Scientist: The target is the phosphocarrier protein HPr: MASRKLTLTNKRGLHARAATKLVQCCQPYQARVTVSRGGQDADACNIMSLLMLGAPCGTELTVSAEGQDAEQVLDALETLFDARFEEDA

The starting antibody Fv, numbered sequentially along each chain (H: heavy, L: light, target residues unprefixed), is: VH: QVQLVQSGAEVKKPGASVKVSCKAFGYTFTDYYMHWVRQAPGQGLEWVGWINPESGKTNYAQKFQGRVTMTRDTSISTAYMELSRLRSDDTAVYYCAREGSLWAFLDIWGQGTMVTVSS VL: DIQMTQSPSSVSASVGDRVTIACRASESIYALFNWYQQRPGKAPQLLIYAVFNRESGVPSRFSGSGSGTDFTLTINSLQPEDFATYYCQQNLYGRITFGGGTKLEIK

The predicted pose of the binder on its target:
């Protein structure tokens, strides 16, 4: 299992548009991805679970991946977070 | 209180353009995407497009590509939709609607603007 | 773009009846699916969001269900104020499409 600490810097945080892009980012990879805020975990393929994290801008999330493509999906997610989910500043 | 107030009804001839305004009250205008949705008399809802008021970025339904322009003026919290080369089947009520922040639904709607295109 | 097929186009029913309205997406839209109510002469209003969740002030007789491509709105114990047109809507990828609408008429 690999993990990264990734911080939300997009203005709206982990809202529906961001959560959708996170799910889409993970789909090509052979890996199970979990997003954690404190003690609450969300499966990255489940938009409802991601939204229930309630993570605003500035939140540090622990993103973990398990599977053949674990490092690759974490690299892609880091790029997505760095791009602020393609939301304008 | 949160509301959207639209400009008044318009009567236009085929080939003309119309520009509808939508002024936002009671919230931070640049924090929420603004959508435009139209409804021809007796017909269903048809999405026209959205604008991000912060950046000015837009996304238009394919049907309206090349005929619609959405803009905004952040200093007066107002969104605009301009539709050109009007034809009779553009006769409709045009709504502006705010996209809710968490679940991306249209949570606040303007009262609608009737645009009538007749020769 | 994603097509939303809504059925039936109209329903005639009595107060107290149970009414079911269906909506099918042309591809999986996950839970980015909403229902709107439009009363005659008024703008649409959000009824149910993210498939299951009632908007504030929506009576418990309204419920949503479904997943993936097939979604349903159910009204239990129909009331006179429920006479309206109902629209389903998807917002996957930020490009909205609506269903064709279901006009609910009280007998």

Colleague: Every structure and every effect on binding here is a computational prediction, not a measurement.

Scientist: What does H:D31E/H:E99Y/H:S101D do in the first round?

Colleague: It is predicted to be harmful, so the starting design stays. Originally, H:D31 forms a salt bridge with K11, H:E99 forms one with R17, and the backbones of H:D31 and H:S101 hydrogen-bond to R12. The variant has no reliable pose. Losing the acid beside R17 may matter, but the substitutions cannot be judged separately.

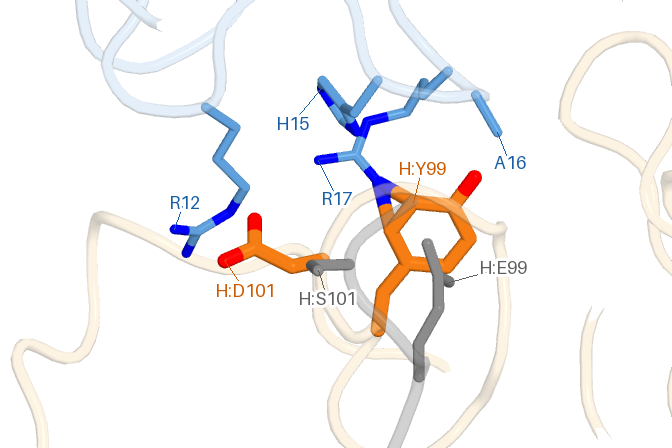
H:S101D and H:E99Y near R12, H15, A16 and R17, with old side chains gray, new ones orange and target residues blue. Throughout, dashed lines are the polar contacts of just the one model drawn; a bond that most other predictions lack is treated as absent in the text.

Scientist: What about H:Y32R/L:L32Q/L:G94S?

Colleague: The prediction is harmful, and the set is dropped. H:Y32 only grazes R12, as L:G94 does R17, while L:L32 rests against I47. A polar glutamine may suit that hydrophobic neighbor less well, though the variant's placement is too uncertain to tell.

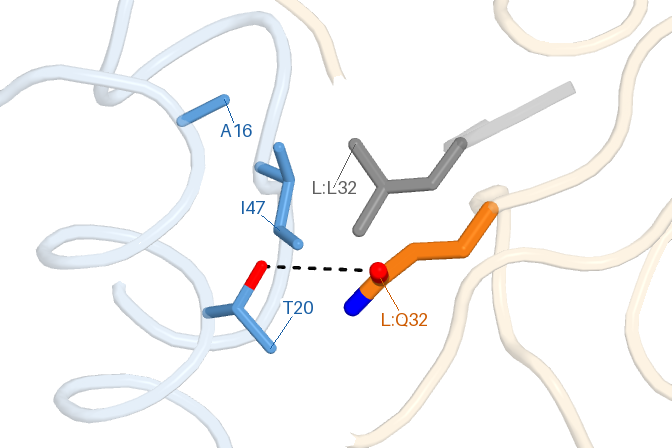
L:L32Q with target residues A16, T20 and I47.

Scientist: How does H:G100H fare?

Colleague: It is predicted to be helpful and gives the best design so far. The glycine, in heavy CDR3, brushes R12, and the histidine has no stable target contact. Elsewhere, H:Y33 gains packing against R12, while H:S101 loses its backbone hydrogen bond to it. These contacts do not explain the gain; replacing a flexible glycine might steady the loop.

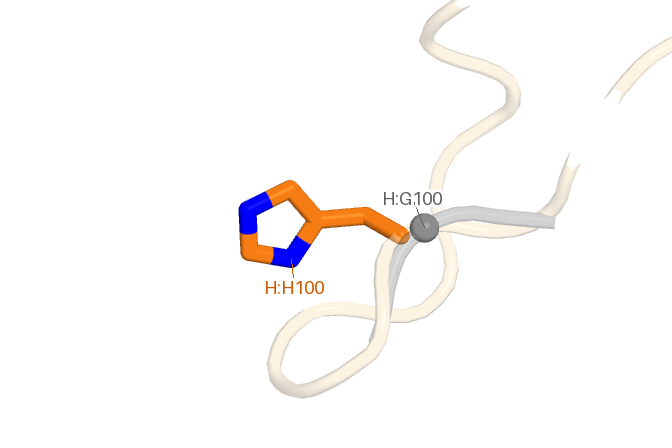
H:G100H, with no target residue near enough to draw.

Scientist: On that background, what does H:Y33D/H:H100D/L:I29L do?

Colleague: It is predicted to be harmless but no improvement, so it is not kept. H:Y33 lies against R12 and R17, and aspartate exchanges that packing for a salt bridge with R12, possibly an even trade. Neither of the other positions holds a steady target contact before or after.

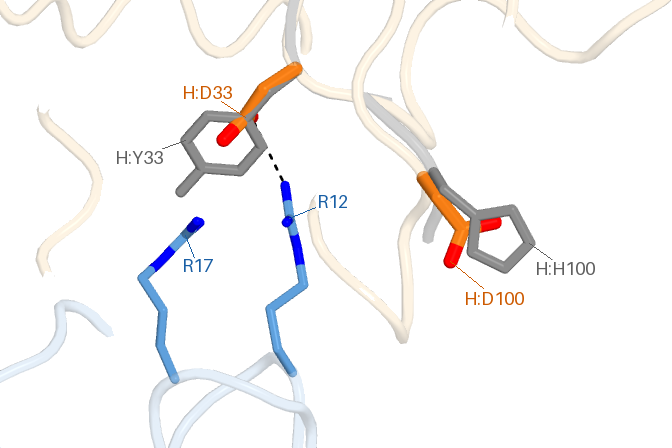
H:Y33D and H:H100D near R12 and R17, with the old binder overlaid on the new pose.

Scientist: And L:Y93Q alone?

Colleague: That comes out neutral in the prediction. The light CDR3 tyrosine sits against T20 and Q24, whereas glutamine touches Q24 and hydrogen-bonds to it. The polar contact may make up for the lost ring. The best design so far keeps tyrosine.

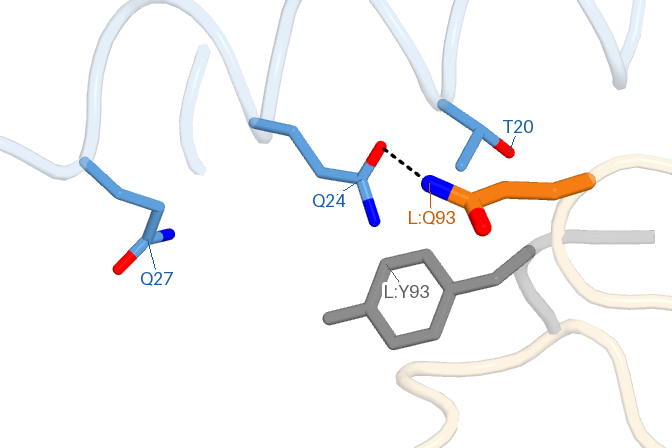
L:Y93Q with target residues T20, Q24 and Q27.

Scientist: What happens with H:E99G?

Colleague: It is predicted to be very harmful and is discarded. H:E99 both lies against R17 and pairs with its positive charge. Glycine can do neither, and the complex no longer has a dependable pose. Added loop flexibility could contribute, but the earlier set with tyrosine here also suffers, which suggests the acid matters.

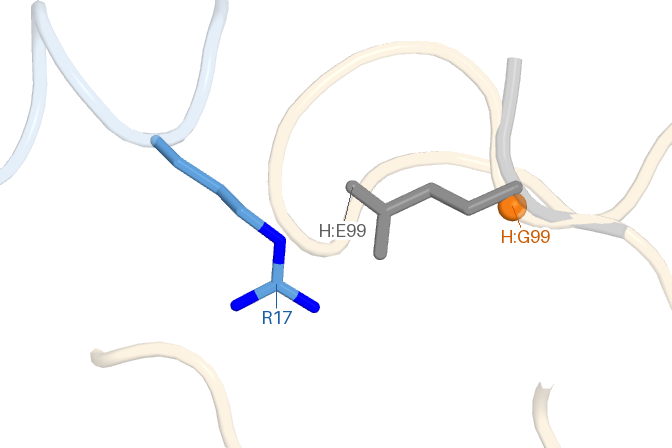
H:E99G beside R17, with the variant overlaid on the earlier design's pose.

Scientist: What is the call on L:N91S?

Colleague: Harmless, by prediction, and it is not carried forward. Neither asparagine nor serine at this light CDR3 position engages the target consistently. H:L102 picks up packing with L51, and L:A50 with M48, without a net benefit.

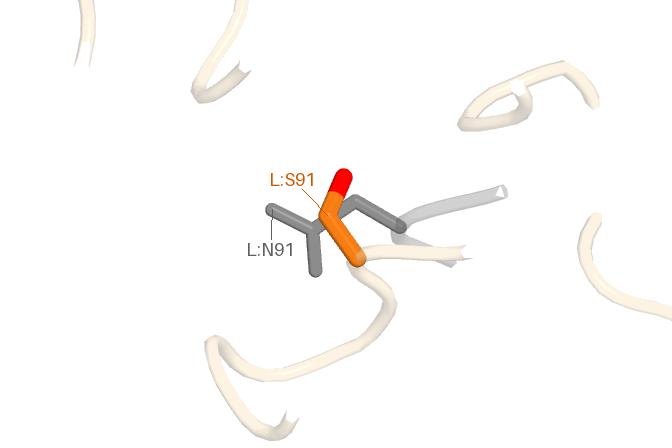
L:N91S, with no target residue within drawing range.

Scientist: How about H:A104D?

Colleague: This substitution is predicted to be very helpful, and it joins H:G100H in the best design so far. The heavy CDR3 alanine only skims A16. Aspartate forms salt bridges with R12 and R17, hydrogen-bonds to target H15 and the backbone of R17, and nestles against H15, A16 and R17. A short carboxylate seems well matched to this cluster of positive charges and hydrogen-bond donors, where a target loop meets a helix.

The surroundings adjust too. H:E99 gains a salt bridge with R12, H:S101 recovers its backbone bond to R12, and H:L102 meets L51. Meanwhile, H:D31 and H:Y33 lose their R12 contacts, and H:W50 comes away from R17.

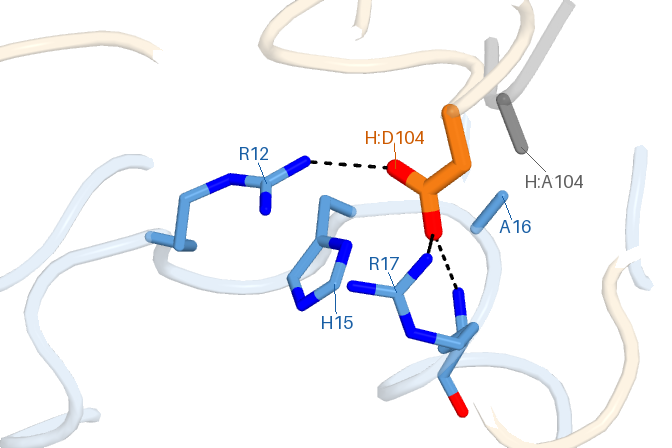
H:A104D with target residues R12, H15, A16 and R17.

Scientist: What does the round with L:Y30T/L:L92T/L:G94D show?

Colleague: The set is predicted to be helpful, and all of it enters the best design so far. L:Y30 lies across T20, V23, Q24, Q27 and I47 and hydrogen-bonds to Q27, while threonine merely grazes I47. L:L92T loosens the contact with T20, and position L:94 hardly reaches R17 with either residue. L:A31 gains packing against M48, and L:L32 loses it against T20. With contacts mostly shrinking, they do not account for the improvement, and no single substitution can take the credit.

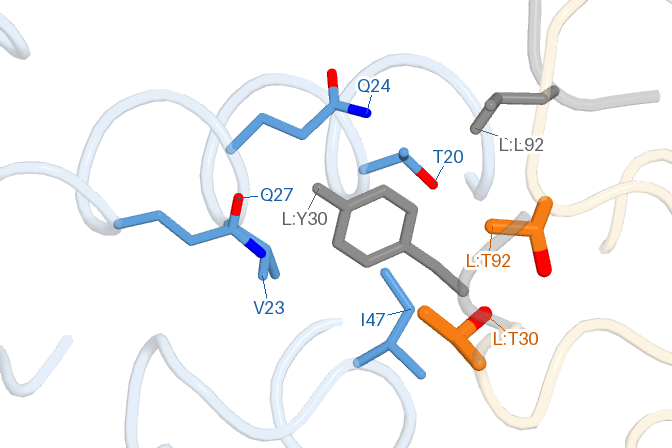
L:Y30T and L:L92T with T20, V23, Q24, Q27 and I47.

Scientist: What follows from H:D31T?

Colleague: Predicted binding is about unchanged, so aspartate stays. This heavy CDR1 position gives up its salt bridge with K11 and leans on R12 instead, as does H:Y32. H:E54 shifts its packing from K11 to D88, and H:D104 settles against target H15. That particular salt bridge therefore looks replaceable.

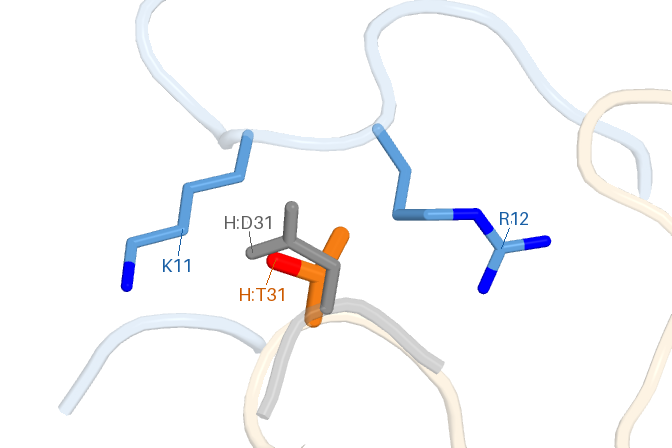
H:D31T near K11 and R12, with the old binder overlaid on the new pose.

Scientist: And H:D104E?

Colleague: It is predicted to be harmful and is not adopted. Glutamate keeps the salt bridges with R12 and R17 and the hydrogen bonds to target H15 and the R17 backbone, and adds one to the A16 backbone. H:W50, H:L102 and L:F52 gain packing, while L:A31 loses M48. The contacts offer no clear cause. Perhaps the extra methylene fits less comfortably where aspartate already reaches its partners.

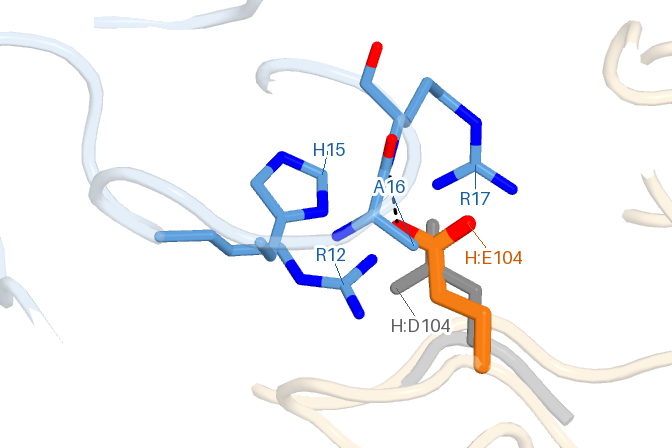
H:D104E with target residues R12, H15, A16 and R17.

Scientist: How does H:S55D/H:L102K/L:T30Y compare with the best design so far?

Colleague: The prediction calls it harmful, so it is set aside. H:S55, in heavy CDR2, touches and hydrogen-bonds to D88; aspartate bonds to the A89 backbone instead. H:K102 retains the backbone bond to A16, and adds packing with L51 and a hydrogen bond to its backbone. The restored L:Y30 meets T20, V23, I47 and Q27. Repulsion from D88, or a charge beside hydrophobic L51, could be the cost, but neither is tested alone.

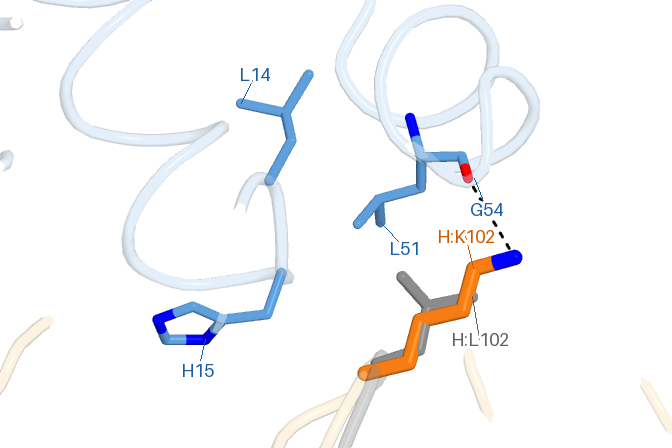
H:L102K with target residues L14, H15, L51 and G54.

Scientist: What about H:L102Y/L:L32K/L:D94E?

Colleague: That combination is predicted to be very harmful and is rejected. H:Y102 keeps the A16 backbone bond and spreads over target L14, H15, L51 and G54, with new hydrogen bonds to the target backbone. L:L32 contacts A16 and I47, whereas lysine keeps I47 and hydrogen-bonds to T20. L:E94 forms salt bridges with R17 and K21, where aspartate only brushes R17.

However, H:D104 loses its salt bridge with R12 and its hydrogen bond to H15, and H:E54 loses packing with K11. The new contacts plausibly come at the expense of more valuable ones.

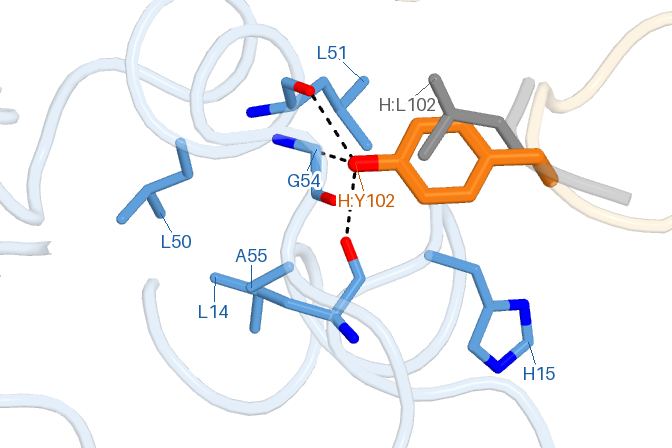
H:L102Y with target residues L14, H15, L50, L51, G54 and A55.

Scientist: What does H:D31W/H:Y33D/L:Y93T do?

Colleague: A harmful effect is predicted, and the best design so far stands. Tryptophan gives up the K11 salt bridge for a glancing touch on R12. H:Y33D trades packing against R17 for salt bridges with R12 and R17, and L:Y93T loses a faint contact with Q24. Each position tolerates a change in an earlier round, so the cause is unclear. Extra salt bridges evidently do not guarantee a better prediction.

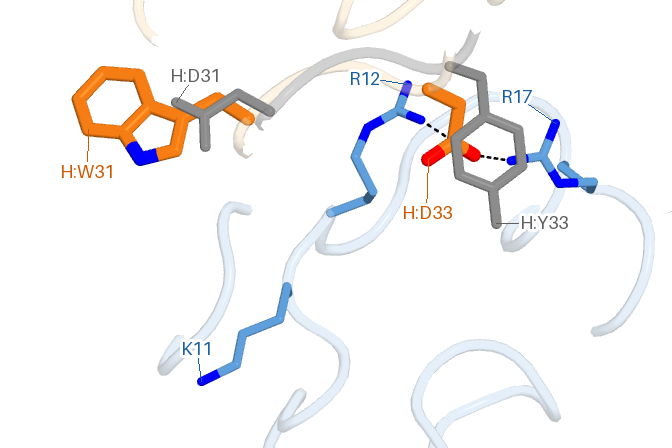
H:Y33D and H:D31W with K11, R12 and R17.

Scientist: How does H:D104N/L:A31R/L:D94N turn out?

Colleague: It is predicted to be very harmful, and none of it is kept. H:N104 still touches A16 but lacks the aspartate's salt bridges and hydrogen bonds. H:E99, H:H100 and H:S101 also lose their bonds to R12. L:R31 contacts M48 as alanine does, while L:N94 engages R17 and T20 more closely, and H:D31, H:N52 and H:L102 gain contacts. Asparagine is about the size of aspartate, so the missing charge at H:104 is a likely cause, although the light-chain substitutions may contribute.

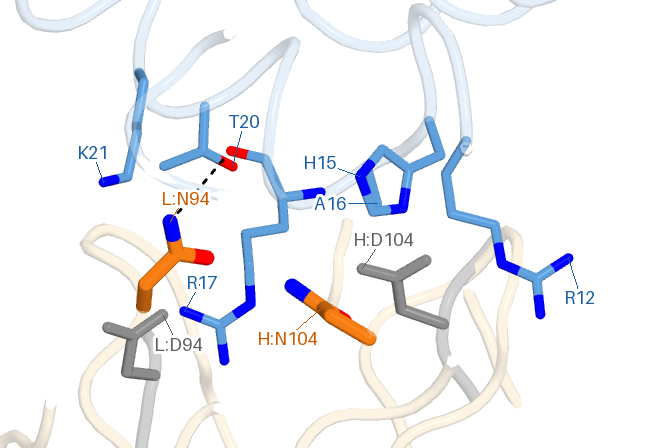
H:D104N and L:D94N with target residues R12, H15, A16, R17, T20 and K21.

Scientist: And H:T30Y/H:S101Q/H:D104Y?

Colleague: The predicted effect is very harmful, so this set is dropped too. Beforehand, H:T30 skims K11, the H:S101 backbone bonds to R12, and H:D104 ties together R12, H15 and R17 on the target. The variant cannot be placed with confidence. A bulky, uncharged tyrosine probably cannot fill the aspartate's role, though its effect is not isolated.

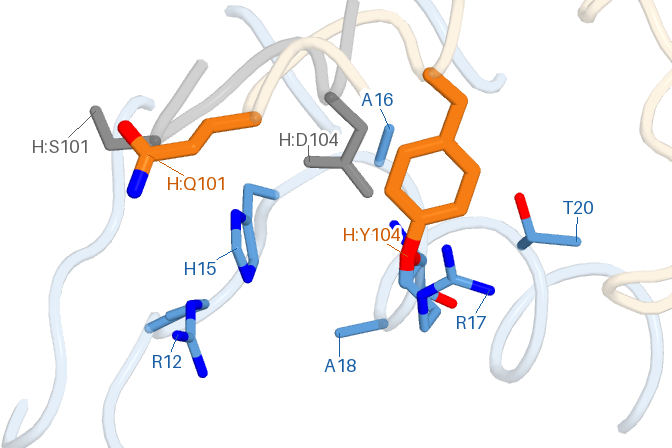
H:D104Y and H:S101Q with target residues R12, H15, A16, R17, A18 and T20.

Scientist: Which design is best overall?

Colleague: The one carrying H:G100H/H:A104D/L:Y30T/L:L92T/L:G94D. It is predicted to be far better than the start, with a confidently modelled interface. Its sequence is: VH: QVQLVQSGAEVKKPGASVKVSCKAFGYTFTDYYMHWVRQAPGQGLEWVGWINPESGKTNYAQKFQGRVTMTRDTSISTAYMELSRLRSDDTAVYYCAREHSLWDFLDIWGQGTMVTVSS VL: DIQMTQSPSSVSASVGDRVTIACRASESITALFNWYQQRPGKAPQLLIYAVFNRESGVPSRFSGSGSGTDFTLTINSLQPEDFATYYCQQNTYDRITFGGGTKLEIK

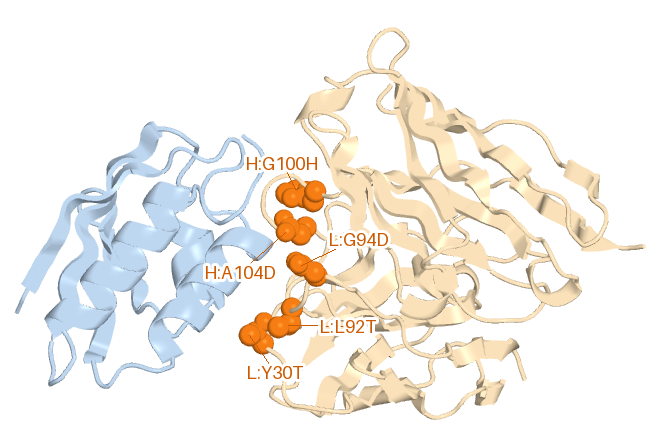
The whole final complex, with the target pale blue, the binder pale orange and side chains that differ from the start as orange spheres.

Scientist: So what does this target want from a binder?

Colleague: Above all, the predictions favor heavy CDR3 acids facing R12 and R17: glutamate at H:99 and aspartate at H:104, where both charge and length appear to matter. Between them, the backbones of H:H100 and H:S101 bond to R12, and that of H:L102 to A16, with histidine preferred over glycine at H:100.

The favored design also covers the target's hydrophobic patch with nonpolar side chains: H:W103 on M48, L51 and M52, L:L32 on A16 and I47, and L:A31 and L:A50 on M48. H:E54 pairs with K11 and H:S55 hydrogen-bonds to D88. None of these is tested alone. H:31, L:91 and L:93 show some latitude.

The predictions argue against removing either central acid or lengthening H:D104. More tentatively, they disfavor polar or charged residues at L:32, lysine or tyrosine at H:102, an acid beside D88, and any added contact that disturbs the network around R12, H15 and R17.